The target is 7,8-dihydroneopterin aldolase from an Acidobacteriota bacterium.

Target sequence: MGDAGLEPAFFLARPSSIESVEREAAVPGREREERITLSGIKLRPRIGVSPGERRLPQPCEADVTLWGDFQAAARADALDQTVDYSAVLARVESTANSREYNLIETLARAIARAVLEAFPVRRVEVRLRKRPASLKARIDFVEVVLEEN

Starting minibinder sequence: GAAEELNKYSPEEFEKHPEILEEIFSKVEKEYGLKEQAKKLLIGFKTLLEADDPYDQKIVAAYILSEAEEAPEDLREAVKRQVERILEVKRRRQ

Predicted complex (target, then binder):
Amino acid sequence: MGDAGLEPAFFLARPSSIESVEREAAVPGREREERITLSGIKLRPRIGVSPGERRLPQPCEADVTLWGDFQAAARADALDQTVDYSAVLARVESTANSREYNLIETLARAIARAVLEAFPVRRVEVRLRKRPASLKARIDFVEVVLEEN
Amino acid sequence: GAAEELNKYSPEEFEKHPEILEEIFSKVEKEYGLKEQAKKLLIGFKTLLEADDPYDQKIVAAYILSEAEEAPEDLREAVKRQVERILEVKRRRQ
């Protein structure tokens, strides 16, 4: 089974130690480091543990990070070999708007699963921030971070 | 204008005639050009008027005030005043 990524271009940069070089040179980890992030996605889900709050479109933001094989698309400058970020954004928005949610963890996991299922990526991370008006004087937001693979 | 009309009615009048809130926030949208903000404030006030649980009332009131923060001053003050009136009525009923 072939490595999904490109053959590594050996770096001319010198590592800090020989042990560091051996670990940094491990081939199976190359594609795991490449990612695309949709940052600051503005969402207005109906979310909260209180019935009244759940009726209200809450100000939330999400960062969605995708891991996959993006080296071939970048080298060939080929759109058909990469992930359509507009389609990813649309999937995130539709998931957030599809129902009411109690917990930000539930919404974040629903987003991660929906994106993982719809796009050819091997791992999805969601960072979801909710800014509860009732806590505005004491915190900026509550954030959940989770992954699906 | 629409801000003065929001303050014209008591919470009890809004409860008896919920269509008045819809009319007022339709005017807010037209007068201030605040389409999405007017919608959020409308659902906020409707939700607050219907809220029976004091914890729910506190959260919904905070939401309304937060969504009005960047509104023009006359609208923001009218919203604050009416939220205070509604919360006072609900406290008396406890």
């Amino acid at each position: 089974m072939g490595d999904a990524g490109l053959e590594p271009a050996f770096f001319l940069a010198r590592p800090s130690s020989i042990e560091s070089v051996e670990r940094e040179a491990a081939v199976p980890g190359r594609e795991r480091e490449e990612r695309i992030t949709l940052s600051g996605i503005k969402l207005r889900p109906r979310i909260g543990v209180s019935p009244g709050e759940r009726r209200l479109p809450q100000p939330c933001e999400a960062d969605v990070t995708l891991w996959g094989d993006f080296q071939a698309a970048a080298r060939a400058d080929a759109l058909d070999q990469t992930v359509d970020y507009s389609a990813v954004l649309a999937r995130v928005e539709s998931t957030a708007n599809s129902r009411e949610y109690n917990l930000i963890e539930t919404l974040a996991r629903a987003i991660a699963r929906a994106v993982l299922e719809a796009f050819p990526v091997r791992r999805v991370e969601v960072r979801l921030r909710k800014r509860p008006a009732s806590l505005k004087a004491r915190i900026d937001f509550v954030e959940v971070v989770l992954e699906e693979n | 204008g629409a801000a003065e009309e929001l303050n014209k009615y008591s919470p009890e009048e809004f409860e008896k005639h919920p269509e008045i809130l819809e009319e007022i926030f339709s005017k807010v949208e037209k007068e201030y050009g605040l389409k999405e903000q007017a919608k959020k404030l409308l659902i906020g006030f409707k939700t607050l008027l219907e809220a029976d649980d004091p914890y729910d009332q506190k959260i919904v009131a905070a939401y309304i005030l937060s969504e009005a923060e960047e509104a023009p001053e006359d609208l923001r003050e009218a919203v604050k005043r009416q939220v205070e009136r509604i919360l006072e009525v609900k406290r008396r009923r406890q």

Every structure and effect described here is computed, and none has been confirmed by experiment.

## Positions 63 and 67

What happens when the binder takes Tyr63→Lys and Glu67→Arg, both in helix 5?

The mutant is a far poorer predicted binder than the starting sequence, which remains the parent sequence. In the parent, Tyr63 lies against the target's Leu56 and Pro57 and hydrogen-bonds to the Pro57 backbone, while Glu67 forms a salt bridge with target Arg44. The mutant cannot be placed reliably on the target. Losing the ring and putting a positive charge near Arg44 could both hurt, but their effects cannot be separated here.

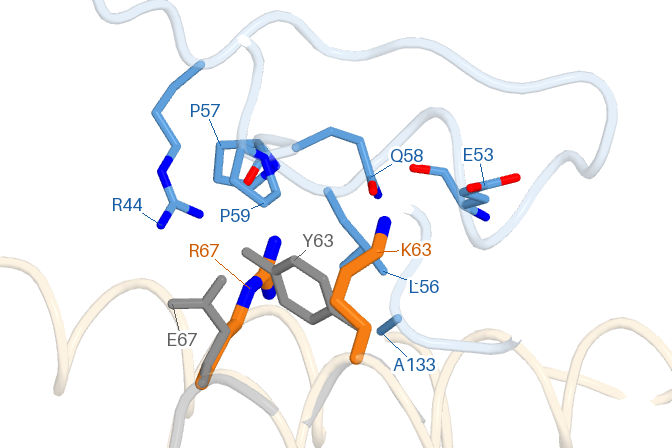
Tyr63→Lys and Glu67→Arg overlaid on the parent's pose near target Arg44, Leu56 and Pro57, with old side chains gray, new ones orange and target residues blue. These views use one predicted model apiece and draw its polar contacts as dashes; the description keeps to bonds found in a majority of the models.

## Positions 47 and 76

How does the binder fare with Thr47→Val in helix 4 and Arg76→Lys in helix 6?

This is a better predicted binder, and it becomes the parent sequence. Val47 rests on target Gly52, Arg55 and Leu56, just as threonine does. It has nearly the same shape, with a methyl in place of the hydroxyl, which may suit the greasy surface of Leu56. Position 76 makes no lasting target contact with either side chain, so valine is the likelier contributor, though it is not tested alone.

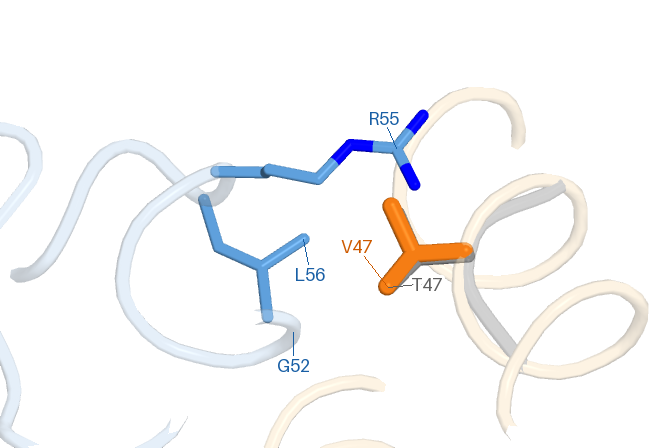
Thr47→Val beside target Gly52, Arg55 and Leu56.

## Position 67

What does the single edit Glu67→Leu do to the binder?

It gives a poorer predicted binder, so the parent sequence stays. Leucine cannot form the salt bridge to target Arg44 and finds no other steady partner. Elsewhere, binder Ile43 gains contact with target Pro57, but Lys40 stops touching Arg44 and Glu69 loses its salt bridge to target Lys136. The acid at 67 appears to help hold these charged contacts in place.

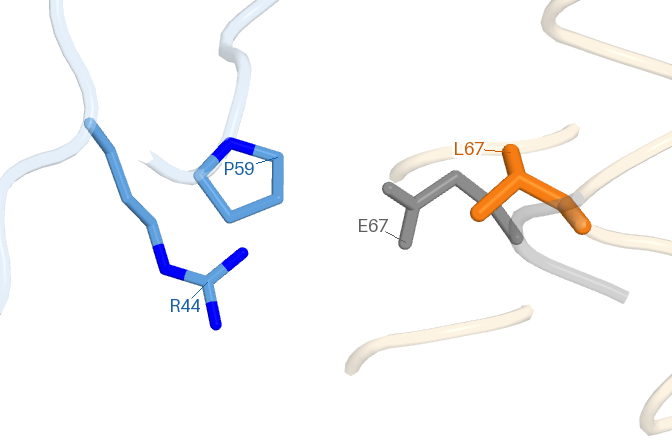
Glu67→Leu near target Arg44 and Pro59.

## Positions 50 and 56

What follows from Glu50→Lys in the binder's helix 4 together with Asp56→Asn in helix 5?

A much poorer predicted binder results, and neither edit is kept. In the parent sequence, Glu50 pairs with target Arg55. Asp56 touches target Pro51 and hydrogen-bonds to Ser50 and the backbone of Gly52 and Glu53, at the start of a short target helix where a negative charge is generally welcome. The mutant has no dependable pose, perhaps because lysine repels Arg55, asparagine lacks that charge, or both.

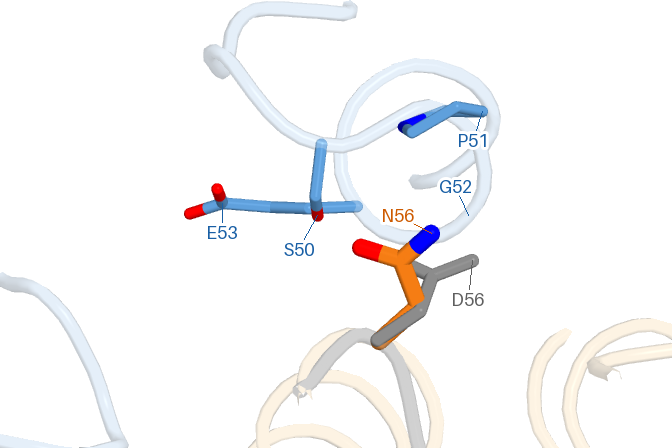
Asp56→Asn overlaid on the parent's pose, with target Ser50, Pro51, Gly52 and Glu53.

## Position 40

How does the binder respond to Lys40→Asp in helix 4?

The edit makes a better predicted binder and is carried into the parent sequence. Lys40 presses against target Arg44, bringing two positive charges together. Aspartate forms a salt bridge there instead, and binder Ile43 now meets target Pro57. Relief of the repulsion probably explains much of the gain, with the new attraction perhaps adding to it.

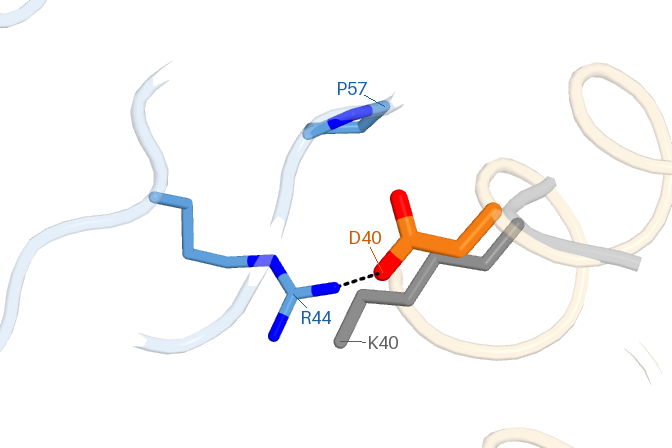
Lys40→Asp with target Arg44 and Pro57.

## Positions 43 and 50

What comes of pairing Ile43→Met with Glu50→Tyr, both in the binder's helix 4?

The pair yields a poorer predicted binder and is dropped. Methionine shifts the contact at 43 from target Pro57 to Leu56. Tyrosine gives up the salt bridge to target Arg55 and makes no consistent contact in return. That uncompensated loss is a plausible cause, although the shift at 43 may also matter.

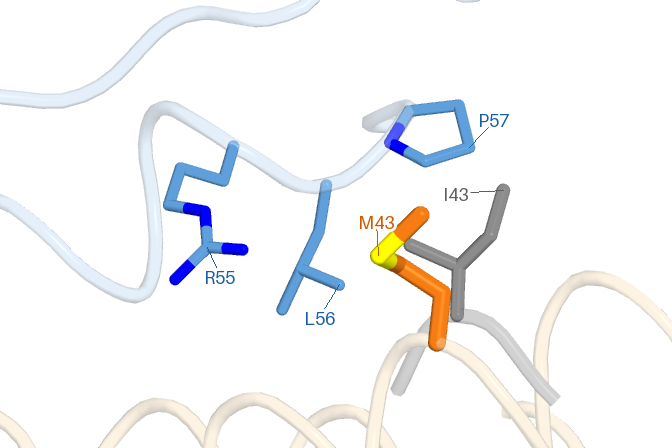
Ile43→Met beside target Arg55, Leu56 and Pro57.

## Positions 43 and 56

Suppose the binder carries Ile43→Val and Asp56→Ser. How does it compare with the parent sequence?

It is a poorer predicted binder, and the parent is retained. Ile43 sits against target Pro57, whereas the shorter valine only grazes Arg55, Leu56 and Pro57. Serine keeps the hydrogen bonds to target Ser50 and the Gly52 backbone, but loses the one to the Glu53 backbone along with aspartate's close packing. Binder Tyr55 picks up contact with Ser50, yet two smaller side chains seem to leave a looser fit overall.

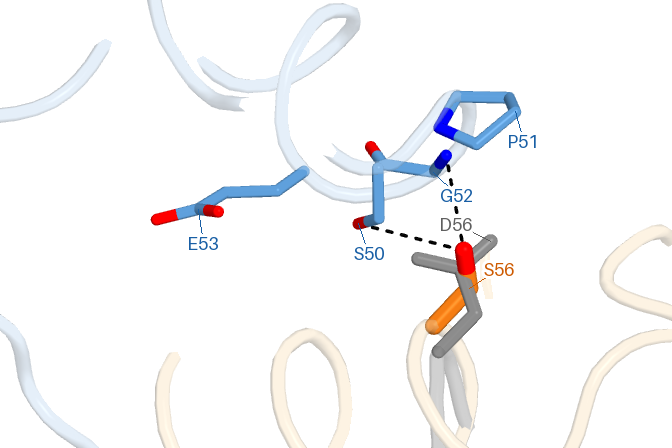
Asp56→Ser with target Ser50, Pro51, Gly52 and Glu53.

## Positions 47 and 50

What is the effect of Val47→Ile and Glu50→Trp on the binder?

This mutant is a far poorer predicted binder, leaving the parent sequence unchanged. No trustworthy pose emerges, so only the old contacts offer clues. Val47 fits against target Gly52, Arg55 and Leu56, and Glu50 pairs with Arg55. The edits remove that charge pair and add bulk at two neighbouring sites, which may crowd the target's short helix.

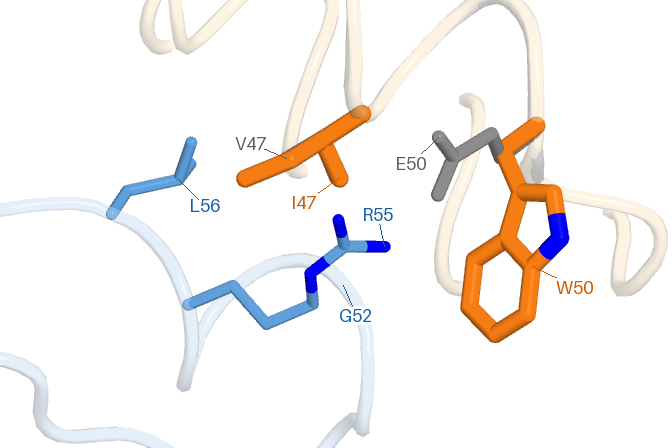
Val47→Ile and Glu50→Trp overlaid on the parent's pose by target Gly52, Arg55 and Leu56.

## Positions 44 and 63

Where do Gly44→Arg in helix 4 and Tyr63→Lys in helix 5 leave the binder?

They leave it a much poorer predicted binder, and both are discarded. Gly44 just brushes target Leu56, so a long arginine may lack room. Lysine again removes the ring that covers target Leu56, Pro57 and, in this parent sequence, Gln58. Neither mutant with Lys63 settles into a reliable pose, which points toward that edit, although each carries a second one.

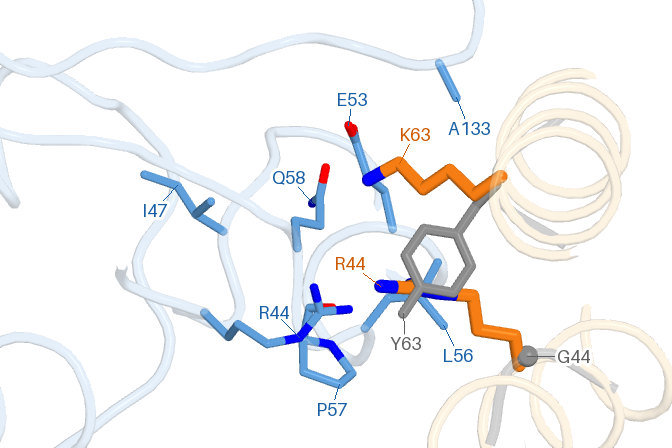
Tyr63→Lys and Gly44→Arg overlaid on the parent's pose near target Arg44, Leu56, Pro57 and Gln58.

## Positions 56 and 63

What do Asp56→Leu and Tyr63→Trp do together in the binder's helix 5?

The mutant is about as good a predicted binder as the parent sequence, which stays in place. Tryptophan preserves the packing on target Leu56 and Pro57 and the hydrogen bond to the Pro57 backbone, though not the Gln58 contact. Leucine trades aspartate's hydrogen bonds for packing on target Gly52 and Glu53. Binder Ile43 also loses touch with Pro57, and Val60 with Gly52. Another aromatic ring thus seems acceptable at 63, and the hydrogen bonds at 56 are not indispensable here, though one edit could be offsetting the other.

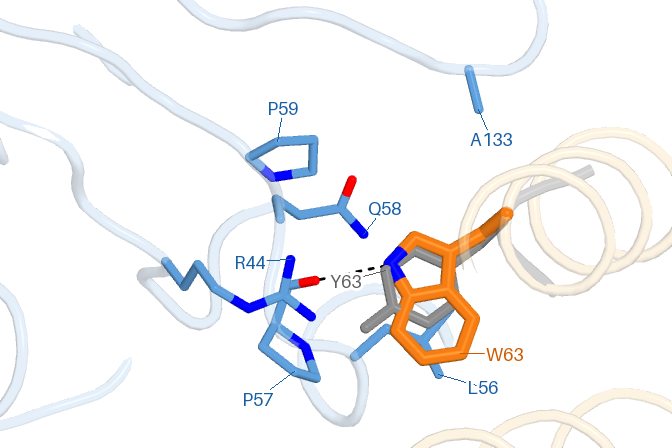
Tyr63→Trp with target Leu56, Pro57 and Gln58.

## Positions 58 and 66

How do Lys58→Glu and Ser66→Glu, both in helix 5, affect the binder?

A poorer predicted binder comes out, so the edits go no further. Position 58 has no steady target contact before or after. Ser66 only skims target Ala133 and Lys136, while Glu66 packs on both and forms a salt bridge with Lys136. However, binder Glu69 loses its own bridge to that lysine, and Asp56 loses contact with target Pro51. The new bridge may simply displace the old one, and an indirect effect from 58 cannot be excluded.

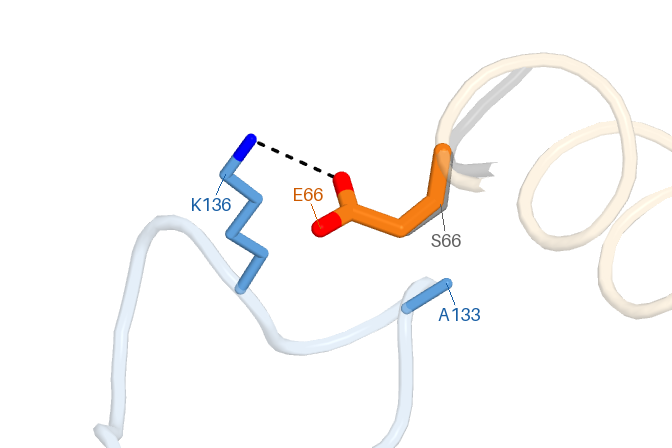
Ser66→Glu beside target Ala133 and Lys136.

## Positions 40 and 51

What happens with Asp40→Trp in the binder's helix 4 and Ala51→Phe in the loop after it?

The result is a better predicted binder, adopted as the parent sequence. Trp40 gives up the salt bridge but lies against target Arg44 and Pro57, side chains that often stack well with aromatic rings. Phe51 reaches target Pro51, Gly52 and Arg55, where alanine has no steady contact. Binder Tyr55 also meets target Ser50, while Asp56 loses its Pro51 contact and its hydrogen bond to the Glu53 backbone. The added packing seems to outweigh these losses, though neither ring can be credited alone.

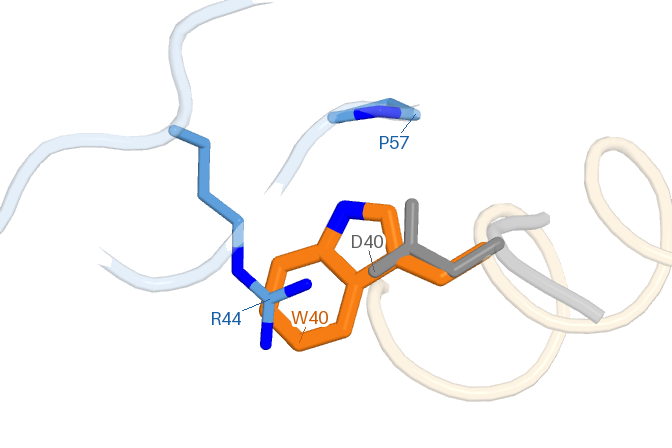
Asp40→Trp with target Arg44 and Pro57.

## Position 56

What does Asp56→Tyr do to the binder on its own?

It produces a far poorer predicted binder and is not kept. Tyrosine leans on target Ser50 and Pro51 but loses the hydrogen bonds to Ser50 and the Gly52 backbone. Three other contacts vanish: binder Phe51 with target Arg55, Tyr55 with Ser50, and Tyr63 with Gln58. Since leucine is tolerated in an earlier pair, the ring's bulk probably matters beyond the lost bonds.

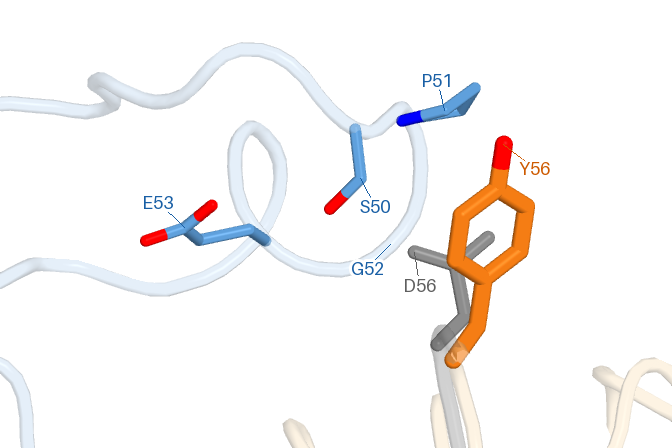
Asp56→Tyr near target Ser50, Pro51, Gly52 and Glu53.

## Positions 47 and 56

How does a binder with Val47→His and Asp56→Met perform?

It is a much poorer predicted binder, and the parent sequence stands. Histidine still touches target Arg55 and Leu56 but no longer Gly52. Methionine contacts only target Pro51 and makes none of aspartate's hydrogen bonds. Binder Phe51, Tyr55 and Val60 lose contact with target Pro51, Ser50 and Leu56, respectively. Either larger side chain might be pushing the binder away from Gly52.

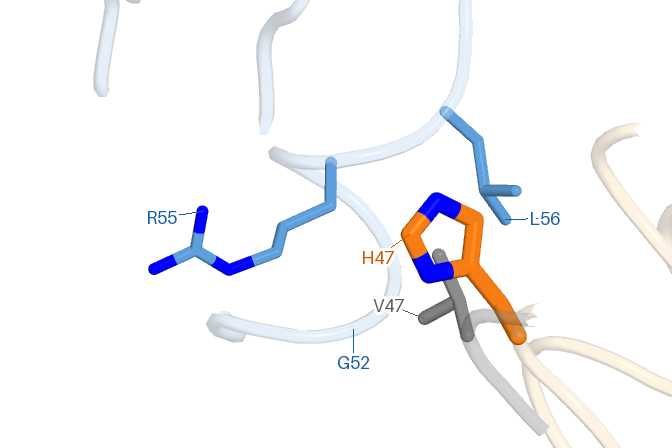
Val47→His beside target Gly52, Arg55 and Leu56.

## Positions 50 and 63

What is the outcome when the binder combines Glu50→Lys with Tyr63→Ser?

The combination is a far poorer predicted binder and is set aside. Lys50 puts a positive charge near target Arg55, replacing the salt bridge. Ser63 makes only glancing contact with target Leu56, Gln58 and Ala133, and the hydrogen bond to the Pro57 backbone is gone. Binder Ile43 loses Pro57 too. Repulsion and lost packing probably both contribute.

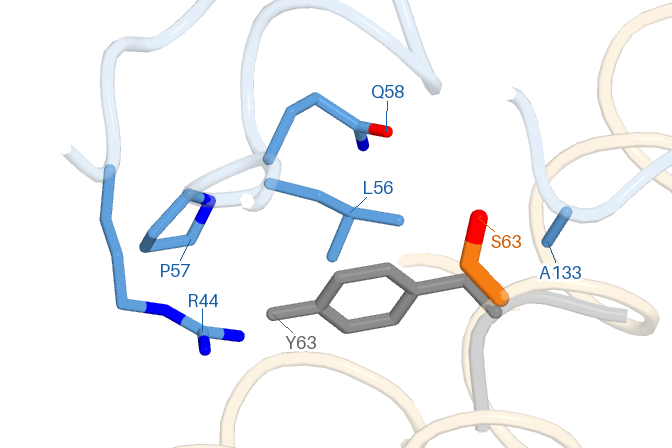
Tyr63→Ser with target Leu56, Pro57, Gln58 and Ala133.

## The resulting design

The best design overall carries Lys40→Trp (by way of aspartate), Thr47→Val, Ala51→Phe and Arg76→Lys. It is a far better predicted binder than the starting sequence, and its interface is modelled with confidence.

Final sequence: GAAEELNKYSPEEFEKHPEILEEIFSKVEKEYGLKEQAKWLLIGFKVLLEFDDPYDQKIVAAYILSEAEEAPEDLKEAVKRQVERILEVKRRRQ

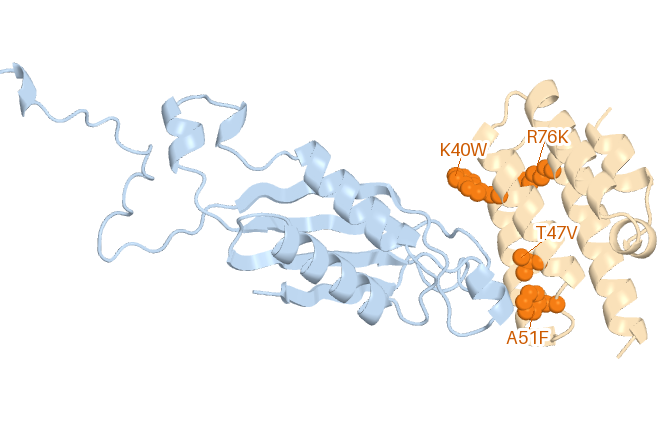
The final complex, with the target pale blue, the binder pale orange and side chains that differ from the start as orange spheres.

## What this target wants

The predictions favor a binder that covers the target's stretch from Ser50 to Gln58 with close-fitting, mostly nonpolar side chains. On the binder, that means an aromatic ring at 63, valine at 47, isoleucine at 43, and the pairing of Trp40 with Phe51. Tyr55, Ile59, Val60 and Ala62 add packing, though no edit tests them. Aspartate suits position 56, where it hydrogen-bonds to the start of the target's short helix.

Around this core, the predictions favor acids facing the target's positive charges: Glu50 for Arg55, Glu67 for Arg44 and the untested Glu69 for Lys136. They disfavor positive residues near those arginines, lysine or serine at 63, tyrosine at 56, and perhaps extra bulk at 44 or 47 and a second acid competing for Lys136. Most of these preferences come from paired edits, so the clearest are those tested singly: avoid lysine at 40, keep the acid at 67, and keep tyrosine out of 56.